# Mutations in a minibinder against PhnA

The target was the PhnA protein from Hyphomicrobiales.

Target sequence: MPTVENERINARSDGGTTHIVIETQNIIETRMLDGSVSRTKGLKSLRLQNGAAVNHIDDDTFKIVQTDEIIRRVK

Starting minibinder: SVVLKAIEKELKKLVPKLSKRNKKNLREFARDILKAHGGGKHKATAEDVKDLAADLVEWFRNNGLDVKRLRRALKSMKPKDVAGVARILIALAN

In silico complex, binder last:
């Protein structure tokens, strides 16, 4: 399934480590009975550059799933 | 149906654990699935079922949730169940 990159977010842990959080989104392609292809936005995922899964806690706060480390959006 | 009830049981455990942002995304996704499959403009295939099941399982897992039981419930999903799963997702993600 196709994916697109929506956004890169700079985030920092309490210990000062900087991370880049990448939001991607799946693209749903559906072949319609009239022969056309419908393209719609699908599920969004967050990951670090190294591929580690990330969760939103709120708009400015994230959690690295594997380590439970909290990281926060920076400008 | 027995298949949809089993899927709903597992989704009821997982969806409340999602952030507000992830619930919104899940609703939008499910509405688009329902539009494509519920309106008769697209006939669901076995490939559609596999893709939907895989996407949901991996998405919940990437959100840090235990997907073992959801994956098992989705093994019984058939093309005729796709619209029903979408309706369940919409209802739970409100």
């Amino acid at each position: 399934m196709p994916t697109v990159e929506n956004e890169r977010i700079n985030a920092r842990s309490d210990g000062g480590t900087t991370h880049i959080v990448i939001e991607t989104q799946n693209i749903i392609e559906t072949r319609m009975l009239d022969g056309s292809v419908s393209r719609t936005k699908g599920l969004k995922s967050l990951r670090l550059q190294n591929g580690a899964a990330v969760n939103h806690i709120d708009d400015d706060t994230f959690k690295i799933v594997q380590t439970d480390e909290i990281i926060r959006r920076v400008k | 149906s027995v298949v949809l009830k089993a899927i709903e049981k597992e989704l009821k455990k997982l969806v409340p654990k999602l952030s507000k942002r992830n619930k919104k995304n899940l609703r939008e996704f499910a509405r688009d699935i329902l539009k494509a499959h519920g309106g008769g403009k697209h006939k669901a295939t076995a490939e559609d079922v596999k893709d939907l099941a895989a996407d949901l399982v991996e998405w919940f897992r990437n959100n840090g949730l235990d997907v073992k039981r959801l994956r098992r419930a989705l093994k019984s999903m058939k093309p005729k169940d796709v619209a029903g799963v979408a309706r369940i997702l919409i209802a739970l993600a409100n």

All structures were modeled, and the binding effects estimated from them have not been tested in the laboratory.

Round 1. The first mutation put glutamate in place of Asn62, a residue in the binder's third helix that rested against the target's Ala53. Computed binding went down. The glutamate formed a hydrogen bond to Ser45 and a salt bridge with Arg47 of the target, and no longer lay on Ala53. These new pairings do not explain the decline, although an exposed salt bridge often gains little once the cost of stripping water from both charges is paid.

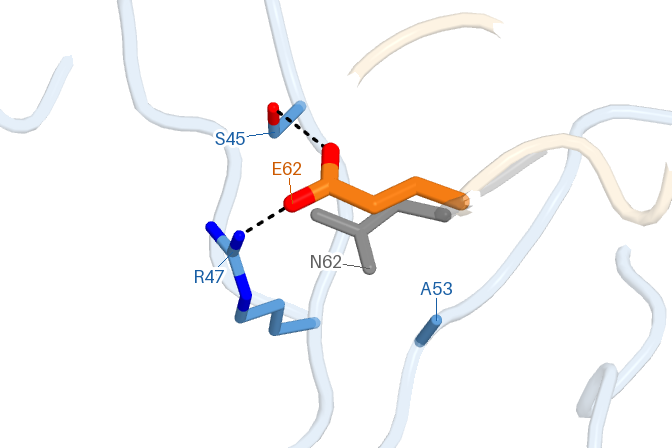
Glutamate (orange) in place of the binder's Asn62 (gray), with target residues Ser45, Arg47 and Ala53 (blue). The close-ups each come from a single predicted structure, whose polar contacts are dashed; only those that persist from model to model count as bonds in the text.

Round 2. Histidine was tried in place of Asn22, which sat in the binder's second helix and only grazed the target's Asn55. The mutation was predicted to be deleterious. The histidine brushed the target's His56 instead, while the binder's Asn62 gained a hydrogen bond from its backbone to target Asn55. The ring may have been an awkward substitute for the smaller amide, but the contacts gave no clear reason.

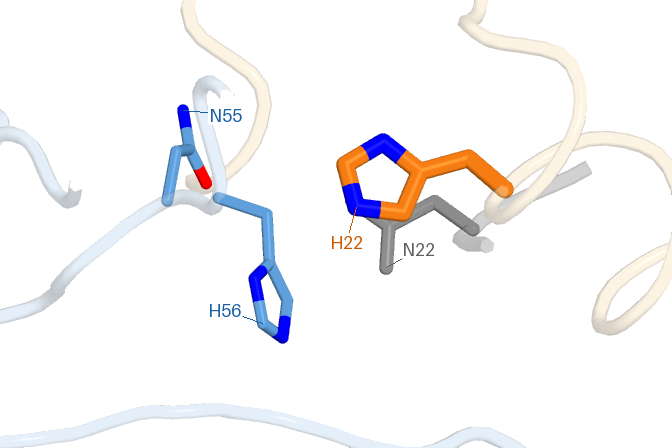
Histidine in place of the binder's Asn22, with Asn55 and His56 of the target.

Round 3. Farther along the second helix, glutamate went in place of Ala36, whose methyl group lay against the target's Thr30. Computed binding stayed about level, and the starting design remained the running best. The glutamate hydrogen-bonded to target Ser38, and the binder's Ser19 gained a bond to the backbone of target His56. Meanwhile, binder Asn25 came off target Leu43, and the loop residues Lys41 and His42 of the binder lost their hydrogen bonds to the backbone of target Leu33 and Arg31, respectively. The gains and losses may have offset each other.

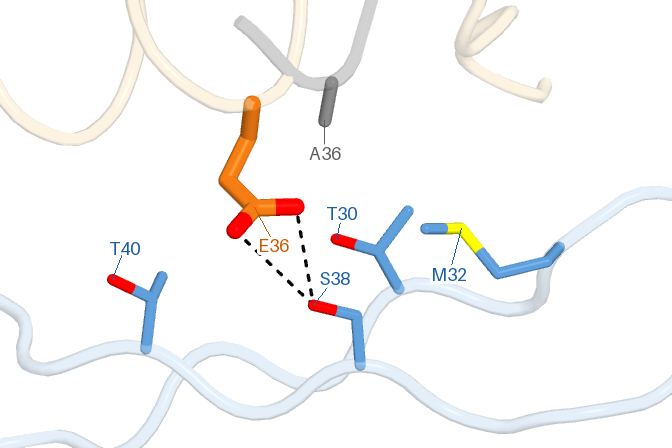
Glutamate in place of the binder's Ala36, with target residues Thr30, Met32, Ser38 and Thr40.

Round 4. Threonine was introduced in place of Gly40, in the loop between the binder's second and third helices, where the glycine made only glancing contact with the target's Leu33. The predicted effect was neutral. The threonine found no lasting partner on the target. Binder Ser19 again bonded to the target's His56 backbone, and binder Asn25 again left target Leu43. This loop position apparently had room for a side chain but offered it little to do.

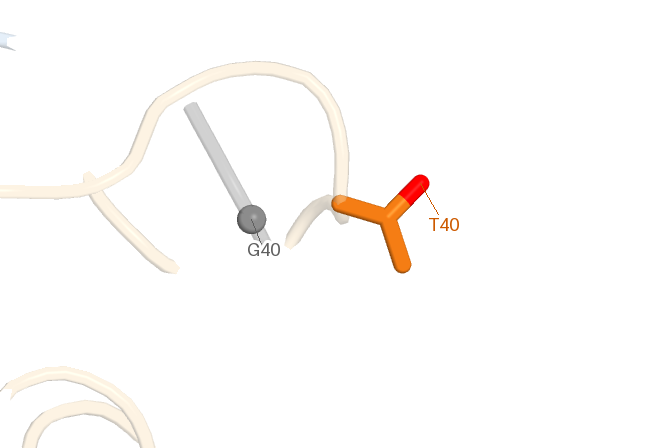
Threonine in place of the binder's Gly40, with no target residue near enough to be drawn.

Round 5. This round placed alanine in place of Leu26, a second-helix residue in light contact with the target's Leu43. Computed binding fell. The alanine still skimmed Leu43, so the interface contacts said little about the cause. One possibility is that the leucine also filled space between the binder's helices, supporting the surface that faced the target in a way a methyl group could not.

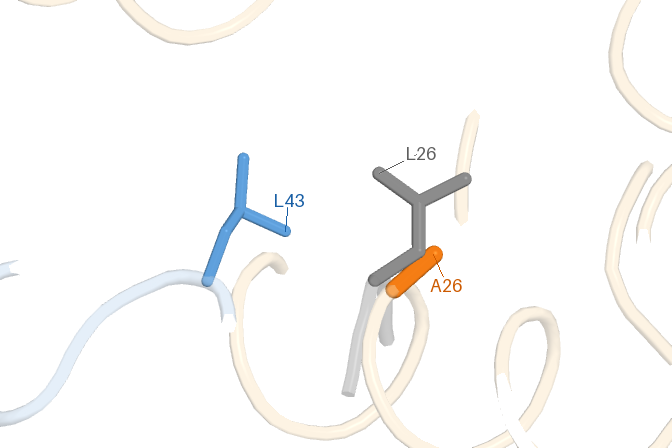
Alanine in place of the binder's Leu26, beside the target's Leu43.

Round 6. Serine was put in place of Asn25 in the second helix. The asparagine had hydrogen-bonded to the backbone of the target's Gly42 and Lys44 and nestled against Leu43 and Lys44, all in one loop. Computed binding dropped sharply. The model could no longer place the binder reliably, so no new contacts could be assigned. An asparagine amide can both donate and accept hydrogen bonds along an exposed backbone, and the shorter serine probably could not span the same distance.

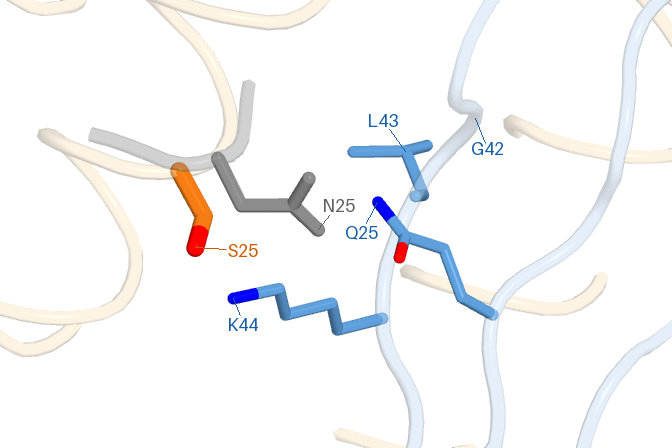
Serine in place of the binder's Asn25, with target residues Gln25, Gly42, Leu43 and Lys44.

Round 7. In the third helix, tyrosine was tested in place of Trp59, which lay against the target's Leu43 and hydrogen-bonded to the backbone of its Lys44. This was predicted to be deleterious. Tyrosine kept the packing on Leu43 but made no bond to Lys44, and binder Asn25 lost its own contact with Leu43. Tryptophan likely suited this spot because its indole offers a broad nonpolar face together with an NH donor, whereas tyrosine has a smaller ring and holds its donor in a different position.

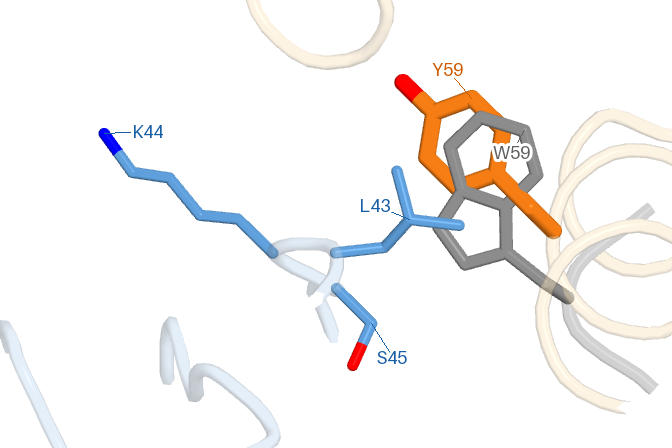
Tyrosine in place of the binder's Trp59, with Leu43, Lys44 and Ser45 of the target.

Round 8. Phenylalanine went in place of the binder's Leu26, the residue that just reached the target's Leu43. The predicted effect was strongly deleterious. No dependable binding arrangement emerged from the modeling. Since the smaller alanine had also fared worse, the position seemed to call for a particular size and shape, and the rigid ring may have crowded its neighbors.

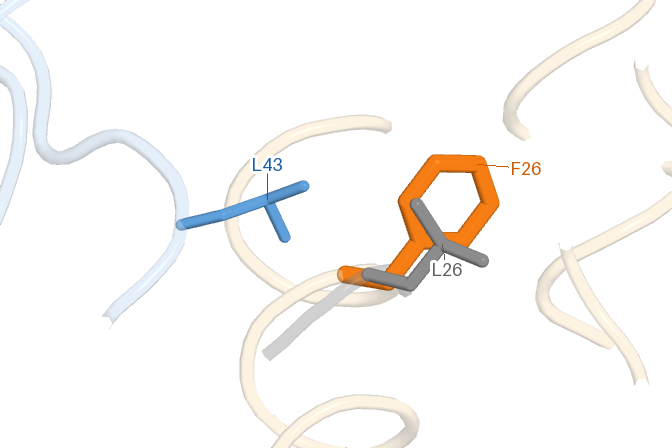
Phenylalanine in place of the binder's Leu26, near the target's Leu43.

Round 9. Glycine was then tried in place of the same Leu26, at the margin of the contact with target Leu43. Computed binding went down steeply. A faint touch on Leu43 remained, binder Asp55 gained a hydrogen bond to the target's Asn26, and binder Asn62 left the target's Ala53. Glycine removes the side chain and also destabilizes helices, which could explain why it cost more than alanine. Taken together, the variants suggested that leucine provided a fit that neither smaller nor bulkier residues matched.

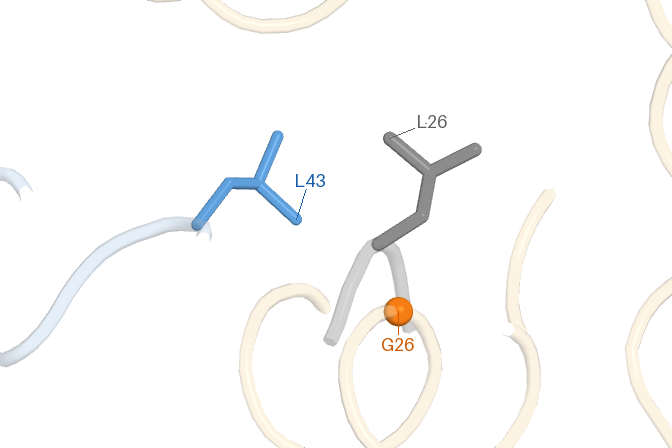
Glycine in place of the binder's Leu26, shown with the target's Leu43.

Round 10. Asparagine was introduced in place of Thr45, a loop residue just ahead of the binder's third helix that had no persistent contact with the target. Computed binding went up, and this variant became the running best. The asparagine had no persistent target contact either, and the only change at the interface was that binder Asn62 came away from target Ala53. The contacts therefore did not account for the gain, which may have come from an effect on the shape of the loop or the start of the helix.

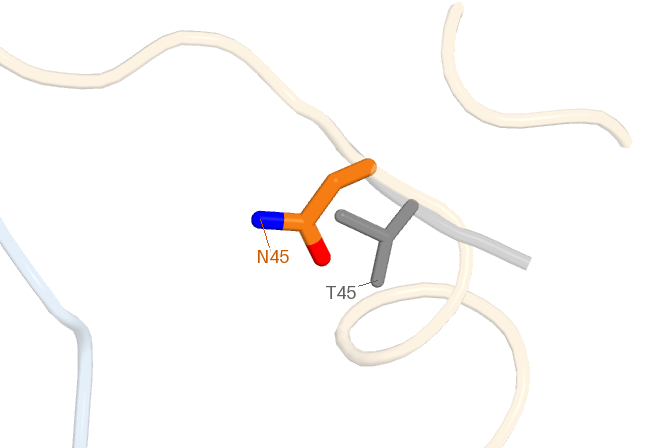
Asparagine in place of the binder's Thr45, with no target residue within drawing range.

Round 11. With Asn45 retained, methionine was put in place of Ile33, a second-helix residue that did not consistently touch the target. A large fall in computed binding followed. Methionine did not engage the target either. The binder's Asp32 and Ala36 came off target Thr40 and Thr30, respectively, and binder Lys41 lost its backbone bond with target Leu33. New contacts formed from binder Asp48 to the target's Arg31 backbone and from binder Asp55 to the target's Met1. The longer nonpolar chain may have unsettled this end of the helix without supplying an interaction of its own.

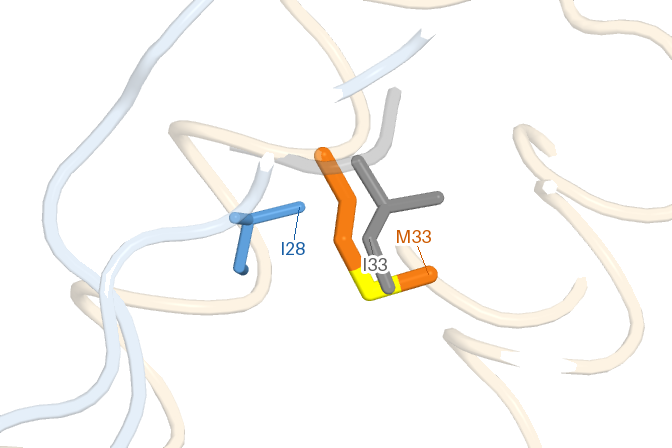
Methionine in place of the binder's Ile33, with the target's Ile28.

Round 12. Glutamine was tested in place of the same Ile33, which had no regular partner on the target. The mutation was predicted to be beneficial and joined Asn45 in the running best. The glutamine hydrogen-bonded to Thr40 on a target strand, and the binder shifted its position. Binder Ser19 now bonded to the backbone of target His56 and lay against Ile57, and binder Asn22 bonded to target Asn55. In exchange, binder Asn25 gave up target Gly42 and Leu43, and binder Ala36 loosened from target Thr30. Glutamine and methionine have similar reach, so the difference probably lay in the polar amide, which can pair with a threonine hydroxyl, though the shift may also have contributed.

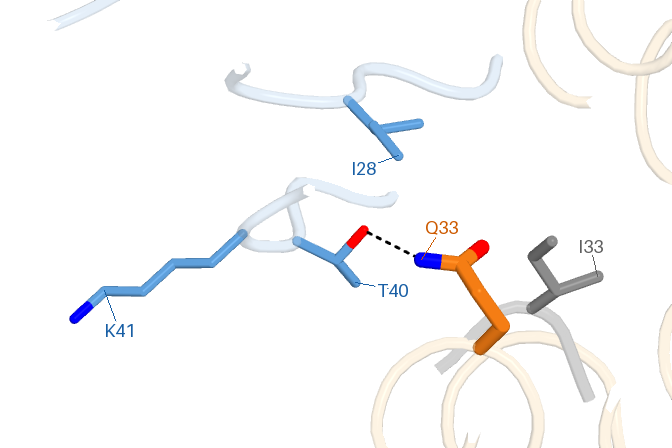
Glutamine in place of the binder's Ile33, with target residues Ile28, Thr40 and Lys41.

Round 13. Lysine went in place of the binder's Ala36, which by now only skirted the target's Met32, Ser38 and Thr40. Computed binding declined relative to the running best. The lysine lay along target Thr30 and hydrogen-bonded to it, and binder His42 also settled on Thr30. However, the binder's Asp32 and Gln33 both lost target Thr40, and His42 lost a hydrogen bond to the target's Asp34. Glutamate had been tolerated here on the starting design, so length alone was an unlikely cause. The lysine may instead have gained its contact at the expense of the Gln33 bond.

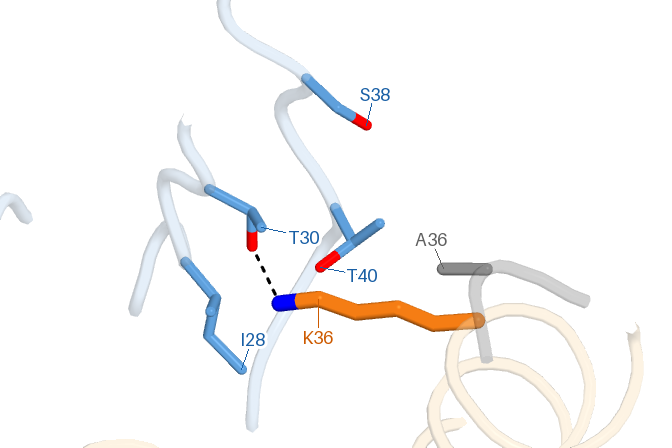
Lysine in place of the binder's Ala36, with Ile28, Thr30, Ser38 and Thr40 of the target.

Round 14. Tyrosine was tried in place of Ala44, a residue of the binder's loop that sat against the target's Met32. The prediction was a strongly deleterious effect. The tyrosine held no stable contact with the target, binder His42 lost both its packing and its hydrogen bond with target Asp34, and binder Asp32 left target Thr40. A space that suited a methyl group was probably too tight for an aromatic ring, which may have displaced the loop.

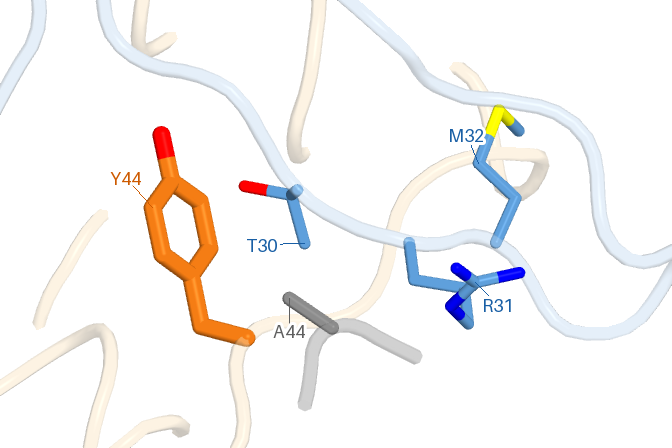
Tyrosine in place of the binder's Ala44, with target residues Thr30, Arg31 and Met32.

Round 15. Glutamine was placed in place of Asn63, late in the binder's third helix, where the asparagine lightly touched the target's Val54 and Asn55. Computed binding was essentially unchanged, and the mutation was not kept. The longer amide also came near target His56 and Val65, but all of its contacts were marginal. This edge of the interface seemed to accept either amide without gripping it.

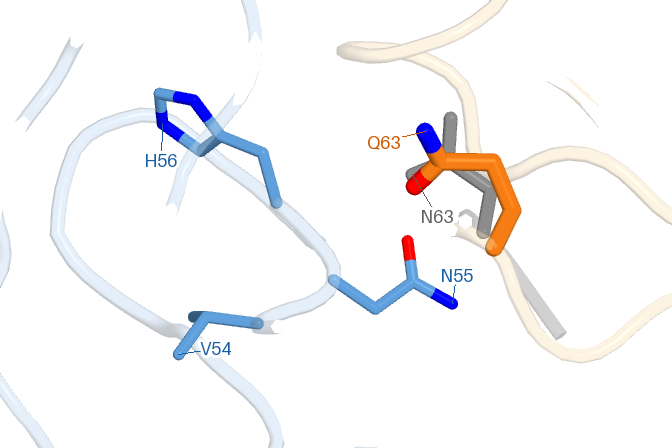
Glutamine in place of the binder's Asn63, with Val54, Asn55 and His56 of the target.

Round 16. Leucine was introduced in place of Asp48, early in the binder's third helix. The aspartate had rested on the target's Thr30 and formed both a salt bridge with target Arg31 and a hydrogen bond to that residue's backbone. Computed binding rose, making this the running best. Leucine kept only the packing on Thr30, while binder Asn45 took up a bond to the Arg31 backbone. The binder's Leu26 now packed on target Leu43 and its Arg21 on target Asp58, although binder Asp32 left target Thr40 and binder His42 left target Asp34. A nonpolar side chain may have covered the threonine's methyl group at a lower cost than a carboxylate that had to shed water, and leucine also favors a helix more than aspartate does.

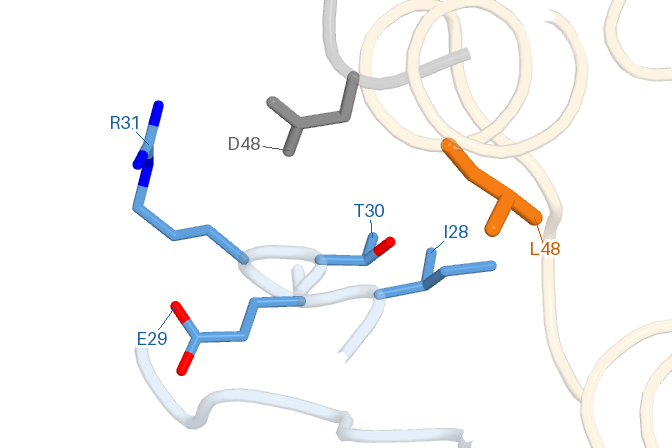
Leucine in place of the binder's Asp48, with target residues Ile28, Glu29, Thr30 and Arg31.

The best design overall carried Gln33, Asn45 and Leu48. Its computed binding was far above that of the starting design, and its interface was modeled with confidence.

Final sequence: SVVLKAIEKELKKLVPKLSKRNKKNLREFARDQLKAHGGGKHKANAELVKDLAADLVEWFRNNGLDVKRLRRALKSMKPKDVAGVARILIALAN

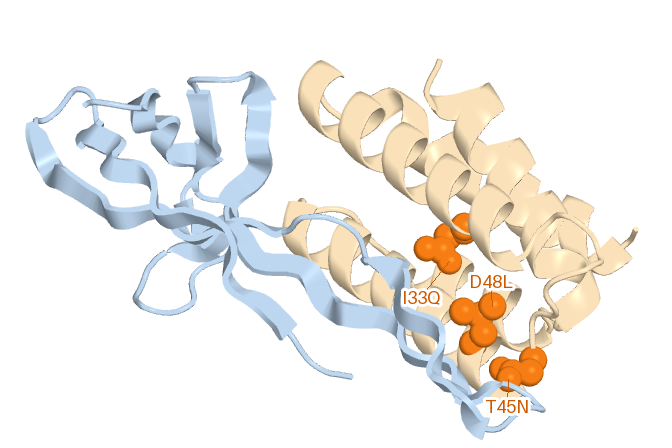
The whole final complex, with the target in pale blue, the binder in pale orange and the side chains that differ from the start as orange spheres.

The predictions favored a binder that gripped the target's loop from Gly42 to Lys44 with both nonpolar packing and backbone hydrogen bonds. On the binder, that meant an asparagine at 25 and a tryptophan at 59, each bonded to the target's Lys44 backbone, and a leucine at 26 against target Leu43. The binder's Phe29 and Asp55 also covered this loop and the target's Ile28, though neither was varied.

Along the neighboring target strands, the models preferred a polar amide at binder position 33 for Thr40 and a nonpolar leucine at 48 for Thr30. In the binder's loop they preferred a small residue at 44 and asparagine at 45, which eventually reached the target's Arg31 backbone. The binder's Ser19, Arg21 and Asn22 added largely polar contacts with the target stretch from Asn55 to Asp59, while positions 40 and 63 tolerated the replacements tried.

The predictions argued against shortening the binder's Asn25, resizing Leu26, exchanging Trp59 for tyrosine, and using histidine at 22, methionine at 33 or a bulky ring at 44. They also gave no support to adding charges simply to make new contacts: glutamate at 62 and lysine at 36 both found partners and lowered computed binding, whereas it went up when leucine replaced the salt-bridging Asp48.